# Fitting a minibinder to a DUF1905 domain

This site poses a mixed chemical problem. One part is helical, with aromatic side chains set among charged ones. The other is built from strands and loops, where small nonpolar residues and backbone groups sit near arginines and a lysine. A binder has to cover the greasy surfaces without leaving polar groups stranded.

The target is a DUF1905 domain-containing protein from a Chloroflexota bacterium, possibly just one domain of it: MTAVSFSTIAQPNPQALLLIEIPERVVLKLEAGKRVPVRVTLNGVKYRSTIAVYGGRYYLPARKEICAAAKLVPGGRARVSLEVDTAPRTVEVPADLATALSAAKLRDGFNAFSFSHQREFIGWVTSAKRAETRAARIPKVVAQVRAKTRAASSR

The starting design is a 74-residue minibinder: GLEELLQKFMDRFNEIVRKAFETGDYDDAQLELFLLLFDIEAAADRTEDPKEKDRILDQFEYKIAIKREAFAGQ

Predicted starting complex, target first:
């Protein structure tokens, strides 16, 4: 799969999130639809993302850490290469979260979430800088999986 | 119909944000925002009209993404 490249000006965002608008021609060249999972190279920095759609336009959100590594500020030039991300739909579950889910007999319930939703839960747990924050997030994930599993069983 | 659904999601979004500022508990706000996004995505999936589907997603994906990043920086 050939990467598709473009250059643009990063748009300012009052919430500290930079949005990089993707020309429609680039999205069409990917031949994978609108909300496409992609491997991104932004000013030489590689990361994975999903194309966001807003107001009929296409965007790559870039977190602060990505922007810092890419030396990208609002109004700066973003040099972007996109490739469709065909990575496997499985997610590595961290051992502590996996243990908690298994102890609650909710591993299958967690696996029933979409790949994207599993990645969100895992990312939230692993993003904790302090061990006590991570330990507090794990039961909250388990509770959400339990709630979803019970709702499915009730109807 | 659609306008009532969008208002329900907007009310939920505003309440999450208000509560976060009131309590300072941005960790819980992050979780609540992506659970809201899950419900928005599910509603869009149930919507047959492509224009209505895009309207549901377009109104909230951007707002939620911005607030999640802002709260993560707290």

Its second helix lies against the target's helices, while its third runs mainly along the strands and loops. Each variant is made from the current lead, the best design so far, and compared with it. All structures and binding effects here are computed estimates that only experiments could confirm.

## Around the target's Arg35

Binder Asp54, on helix 3, only grazes target Lys34 and Arg35. Does predicted binding survive D54E intact?

Result: Yes, it is about the same, and the starting design remains the lead. Glu54 finds no steady partner despite its extra reach, and binder Asp58 loses its salt bridge to target Arg35.

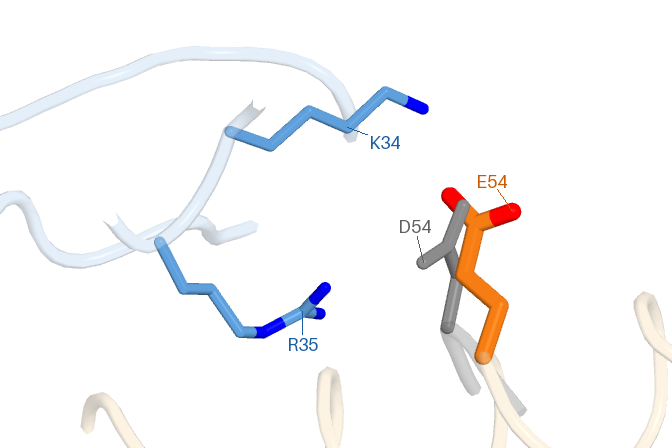
D54E beside target Lys34 and Arg35, with the old side chain gray, the new one orange and target residues blue. Here and below, any dashes link polar atoms that lie close in one sampled model; the text follows the consensus of the predictions, so the two can differ.

Binder Glu61, further along helix 3, forms a salt bridge with target Arg35. Were the binder to carry E61Q, how would it fare?

Result: Likely better, and this becomes the current lead. Gln61 packs against the arginine and hydrogen-bonds to the backbone of target Ile51 and Val53. An amide can both donate and accept hydrogen bonds, which probably suits this stretch of backbone better than a carboxylate does.

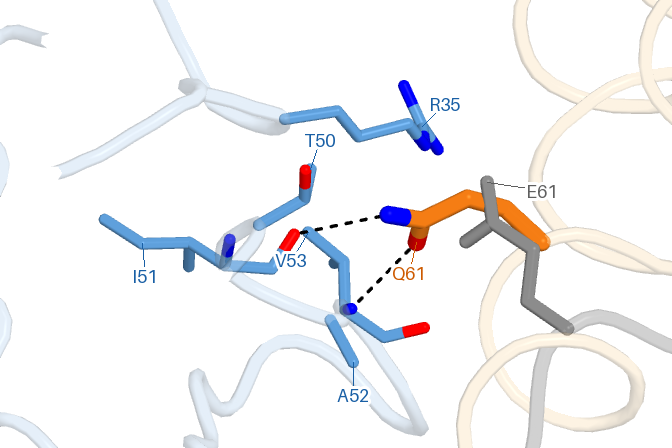
E61Q with target Arg35, Ile51 and Val53.

## Along both binding helices

Binder Phe38, on helix 2, rests against target His117 and Phe121, while binder Ala65, on helix 3, just brushes target Ala52 and Pro61. Is binding predicted to be better with F38Y and A65V together?

Result: Yes, and both are carried forward. Tyr38 lies against target Phe113 and His117, and Val65 packs against target Thr50, Ala52 and Pro61. Valine plausibly fills space that alanine leaves empty, but neither substitution is tested alone, so the credit cannot be divided.

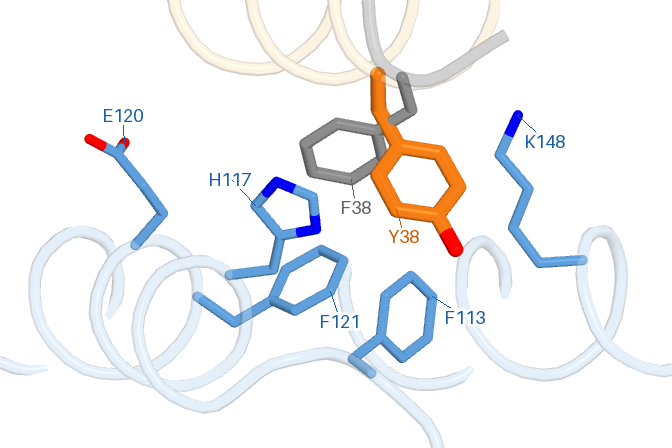
F38Y with target Phe113, His117 and Phe121.

Binder Leu57, on helix 3, leans on target Arg35. Is L57E expected to compromise binding?

Result: Yes, predicted binding drops, and leucine stays. Glu57 keeps the packing and even adds a salt bridge to the arginine. An exposed charge pair may be worth less than leucine's fit against the nonpolar stem of that side chain.

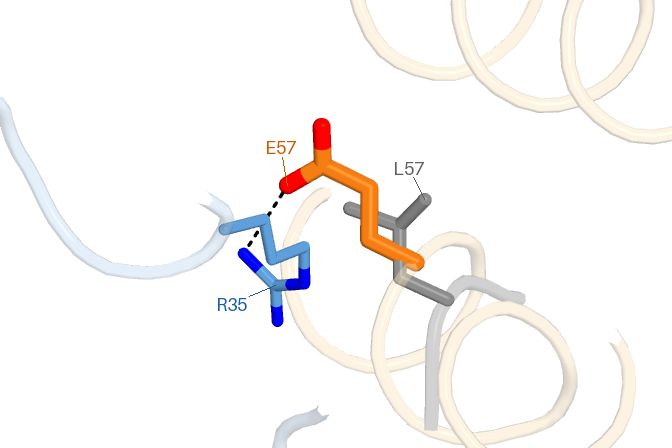
L57E beside target Arg35.

Binder Ala72, near the end of helix 3, packs against target Arg63. If only predicted improvements qualify, does A72P make the cut?

Result: It doesn't, as modelled binding goes down. Pro72 has no stable contact, and binder Glu69 loses both its packing against target Leu17 and its hydrogen bond to the backbone of target Arg63. Proline lacks the backbone NH that a helix needs, so it probably distorts this turn.

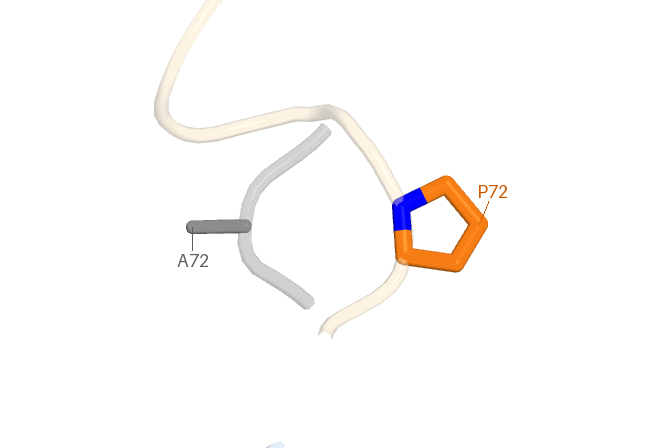
A72P, with the old binder laid onto the new pose and no target residue close enough to be drawn.

Binder Gln61 touches target Arg35 and hydrogen-bonds to the backbone of target Ile51 and Val53. Does predicted binding come through Q61H intact?

Result: No, it weakens sharply, and glutamine stays. His61 still meets the arginine but makes neither backbone bond, and binder Tyr62 loses contact with target Tyr59. A rigid ring apparently cannot place its polar atoms where the amide does.

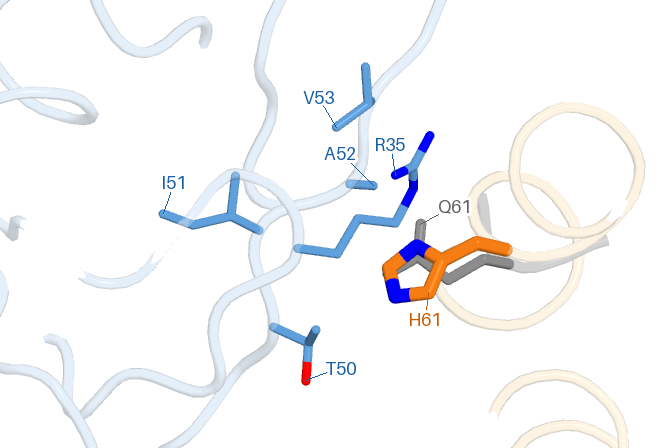
Q61H with target Arg35, Ile51 and Val53.

Binder Leu57 still sits against target Arg35. How would a variant carrying L57F compare with the current lead?

Result: Likely worse, so it is dropped. Phe57 packs against the same arginine, and the contacts offer no clear explanation. Since glutamate also falls short, leucine's particular size and shape may be what matters.

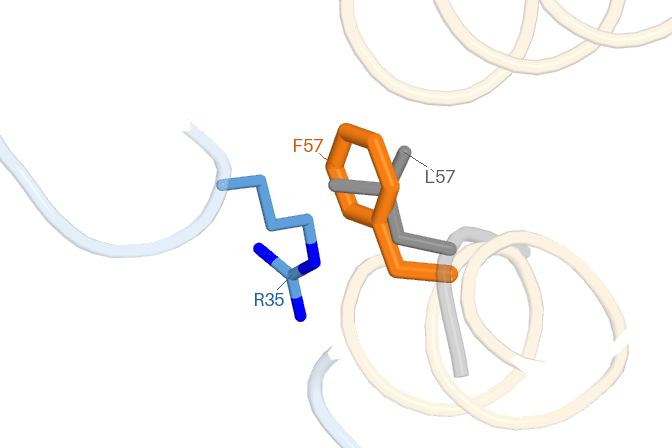
L57F beside target Arg35.

## The target's helical face

Binder Arg68 reaches from helix 3 to form a salt bridge with target Glu120. Does the binder bind better in the model with R68K?

Result: No, about the same, and arginine stays. Lys68 makes the same salt bridge, suggesting that either positive side chain can serve here.

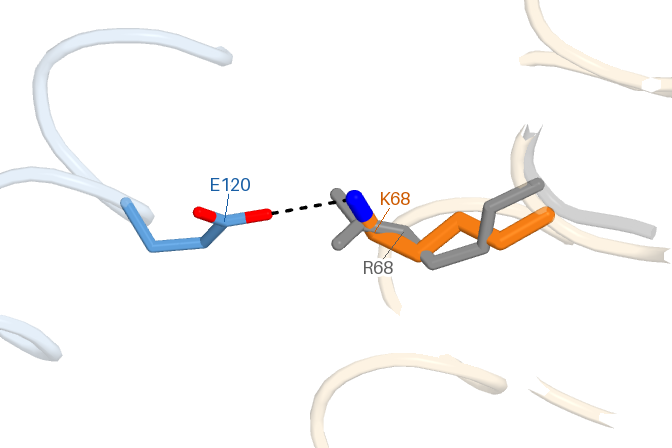
R68K beside target Glu120.

On helix 2, binder Asp27 has a backbone hydrogen bond with target Trp124 and a salt bridge with target Arg137, while binder Asp28 pairs with target Lys140. Do D27N and D28E together compromise predicted binding?

Result: No, it holds level, and the lead is unchanged. Asn27 hydrogen-bonds to target Ser127, Glu28 packs against target Trp124, and binder Asp25 takes over the bridge to target Arg137. This edge seems able to trade one set of contacts for another.

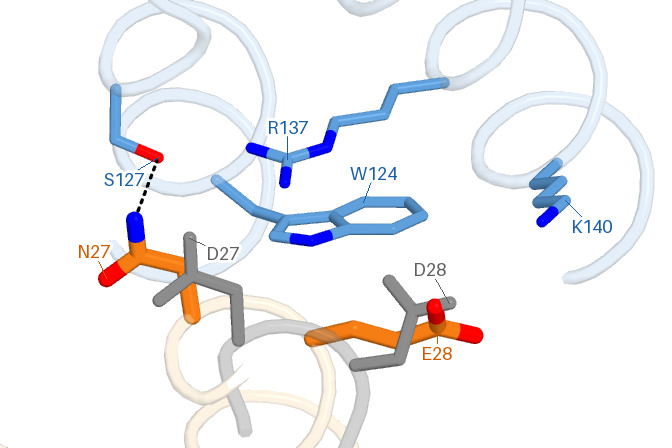
D27N and D28E with target Trp124, Ser127, Arg137 and Lys140.

## Between the helical face and the strands

Binder Phe34, on helix 2, packs against target His117 and Glu120, and binder Ile66, on helix 3, against target Gln15 and Pro61. Does combining F34M and I66P qualify as a predicted improvement?

Result: It doesn't, as computed binding falls steeply, and both are discarded. The variant has no reliable docked arrangement, so its contacts cannot be read. Proline within a helix is a natural suspect, but losing the aromatic ring could also contribute.

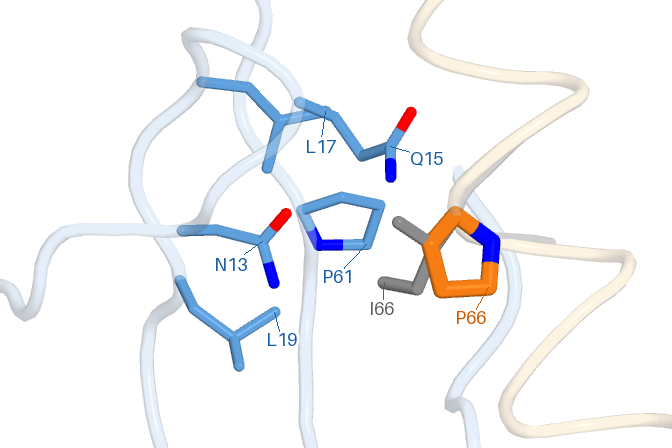
I66P, with the variant laid onto the earlier design's pose, near target Gln15, Leu19 and Pro61.

In the current lead, binder Asp54 has no steady contact with the target. Does predicted binding survive D54E in this setting?

Result: Yes, and it improves, giving a new lead. Glu54 now forms salt bridges with target Lys34 and Arg35, which it failed to do in the starting design. Perhaps removing the charge at binder position 61 has freed the arginine, though positions 38 and 65 have changed too. A substitution's value can depend on the rest of the binder.

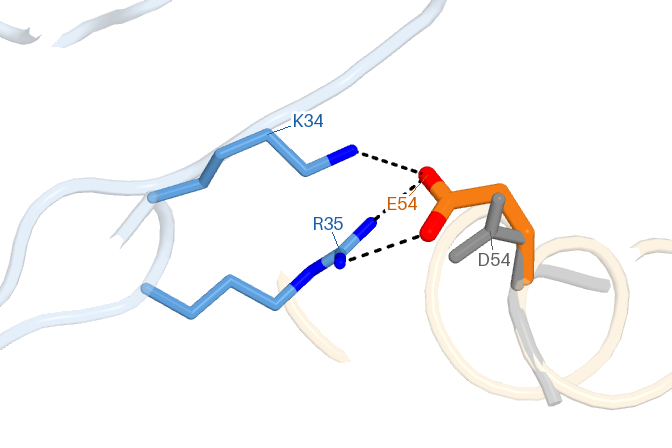
D54E with target Lys34 and Arg35.

Binder Phe34 touches target His117, Glu120 and Phe121, while binder Tyr62, on helix 3, covers target Ala52, Val53, Tyr54 and Tyr59. Were the binder to carry F34Y and Y62R, how would it fare?

Result: Likely far worse, and neither is kept. Tyr34 gains a hydrogen bond to target His117 but loses target Phe121, and Arg62 retains only target Ala52 and Tyr54. Both put more polar groups on largely nonpolar surfaces, so either could be responsible.

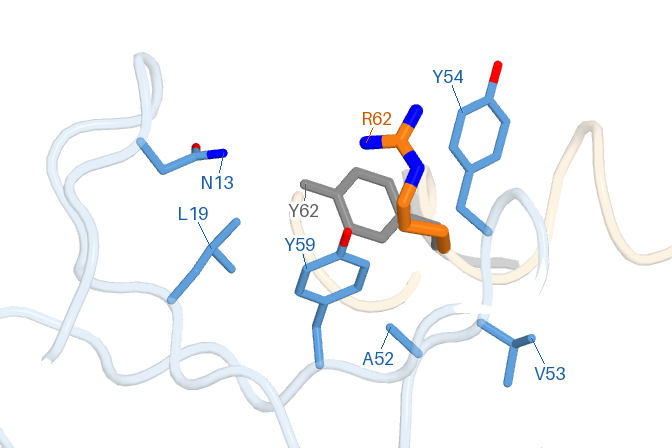
Y62R with target Ala52, Val53, Tyr54 and Tyr59.

## Helix 3 and the target's loops

Binder Asp58 hydrogen-bonds to the backbone of target Gly55. Is predicted binding better with D58V?

Result: No, it is worse, and aspartate stays. Val58 merely skims target Arg35, and binder Glu54 loses its bridge to target Lys34. Valine's side chain cannot hydrogen-bond, which probably loosens the hold on this loop.

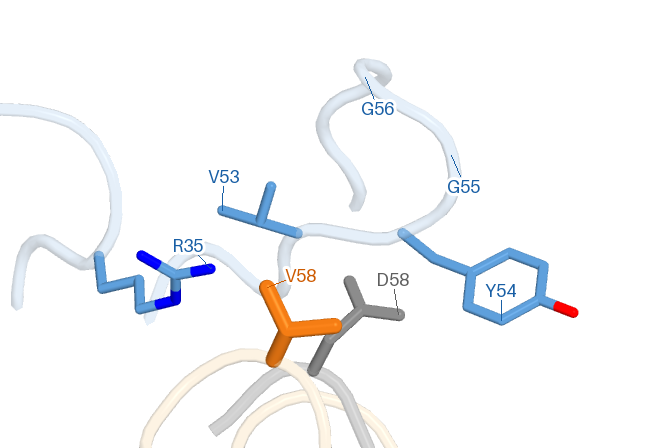
D58V with target Arg35, Tyr54 and Gly55.

Binder Gly73, at the tip of helix 3, has no lasting target contact. Is G73P expected to compromise binding?

Result: No, predicted binding is intact, though without a gain to carry forward. Pro73 comes only lightly against target Arg63 and Glu65. Unlike position 72, this one has no packing to lose, which may explain its tolerance.

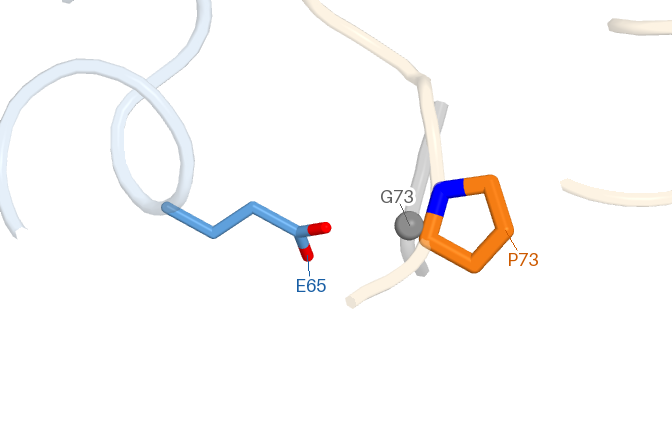
G73P near target Glu65.

Binder Leu57 rests on target Arg35, which now also pairs with binder Glu54. In this setting, does L57F qualify as a predicted improvement?

Result: It doesn't, as modelled binding goes down again and leucine stays. Phe57 still packs against the arginine, so the contacts leave the loss unexplained, but the preference for leucine holds in both backgrounds.

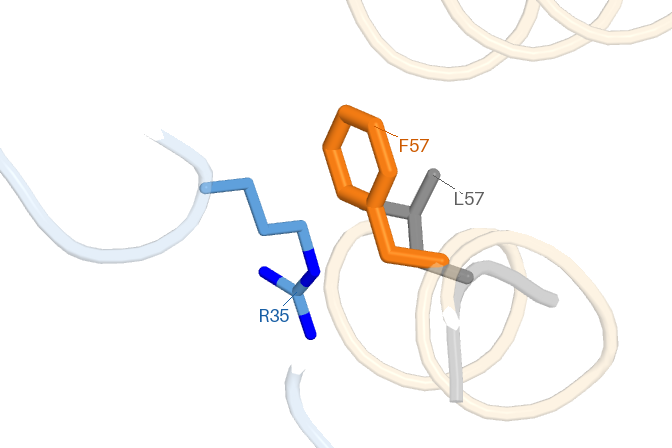
L57F beside target Arg35.

Binder Lys67 makes only glancing contact with target Gln15. Does predicted binding survive K67T intact?

Result: Yes, it is about level, and the lead keeps lysine. Thr67 hydrogen-bonds to the glutamine, but such a bond may do little more than replace one with water.

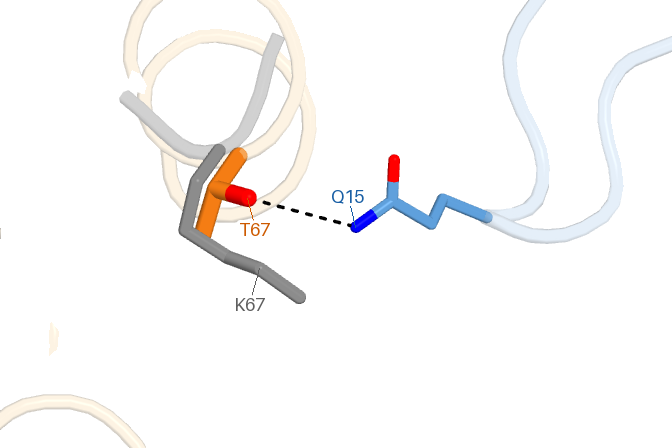
K67T beside target Gln15.

## Around the target's Trp124

Binder Leu31, on helix 2, packs against target Phe121 and Trp124. How would the binder fare with L31Y?

Result: Likely better, and this becomes the current lead. Tyr31 touches the same two rings, and its broad, flat side chain may cover them more fully. Nearby charges also rearrange, with binder Asp28 leaving target Lys140 to replace binder Asp27 at target Arg137. Binder Tyr38 gains contact with target Lys148, while binder Arg46 comes close to the like charge of target Arg155.

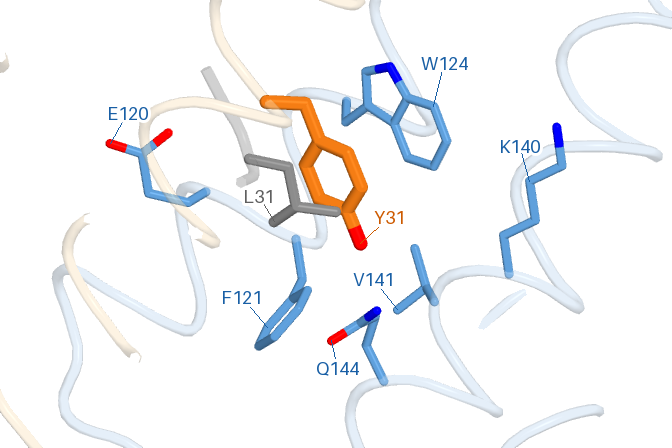
L31Y with target Phe121, Trp124 and Lys140.

## What this target wants

The best design overall carries L31Y, F38Y, D54E, E61Q and A65V: GLEELLQKFMDRFNEIVRKAFETGDYDDAQYELFLLLYDIEAAADRTEDPKEKERILDQFQYKIVIKREAFAGQ

It is predicted to bind far better than the starting design, and its modelled interface is confident.

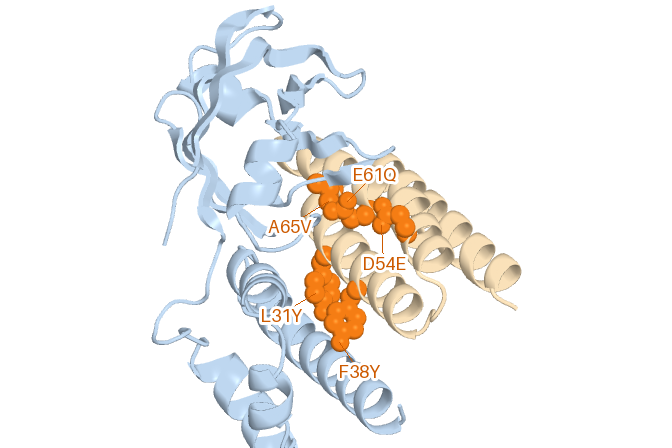
The whole final complex, with the target pale blue, the binder pale orange and side chains that differ from the start as orange spheres.

On the helical face, the predictions favor a row of aromatics. Binder Tyr31 covers target Phe121 and Trp124, with binder Phe34 and Tyr38 continuing toward target His117 and Phe113. Along the strands, they favor binder Tyr62 and the compact, nonpolar Val65 and Ile66. Evidence for positions 34, 38, 62, 65 and 66 comes from paired substitutions, so their individual needs are less certain.

The clearest polar preference is glutamine at binder position 61, whose amide bonds to the target's backbone. Around it, the predictions favor leucine at 57 against target Arg35, aspartate at 58 for the backbone of target Gly55 and, in this background, glutamate at 54 to reach target Lys34 and Arg35. Either arginine or lysine at binder position 68 pairs with target Glu120.

The predictions argue against histidine at binder position 61, glutamate or phenylalanine at 57, valine at 58 and proline where helix 3 packs on the target, as well as the pairs F34M with I66P and F34Y with Y62R. They also caution against adding a salt bridge or hydrogen bond for its own sake, since here side-chain fit and bonds to the target's backbone often appear to matter more.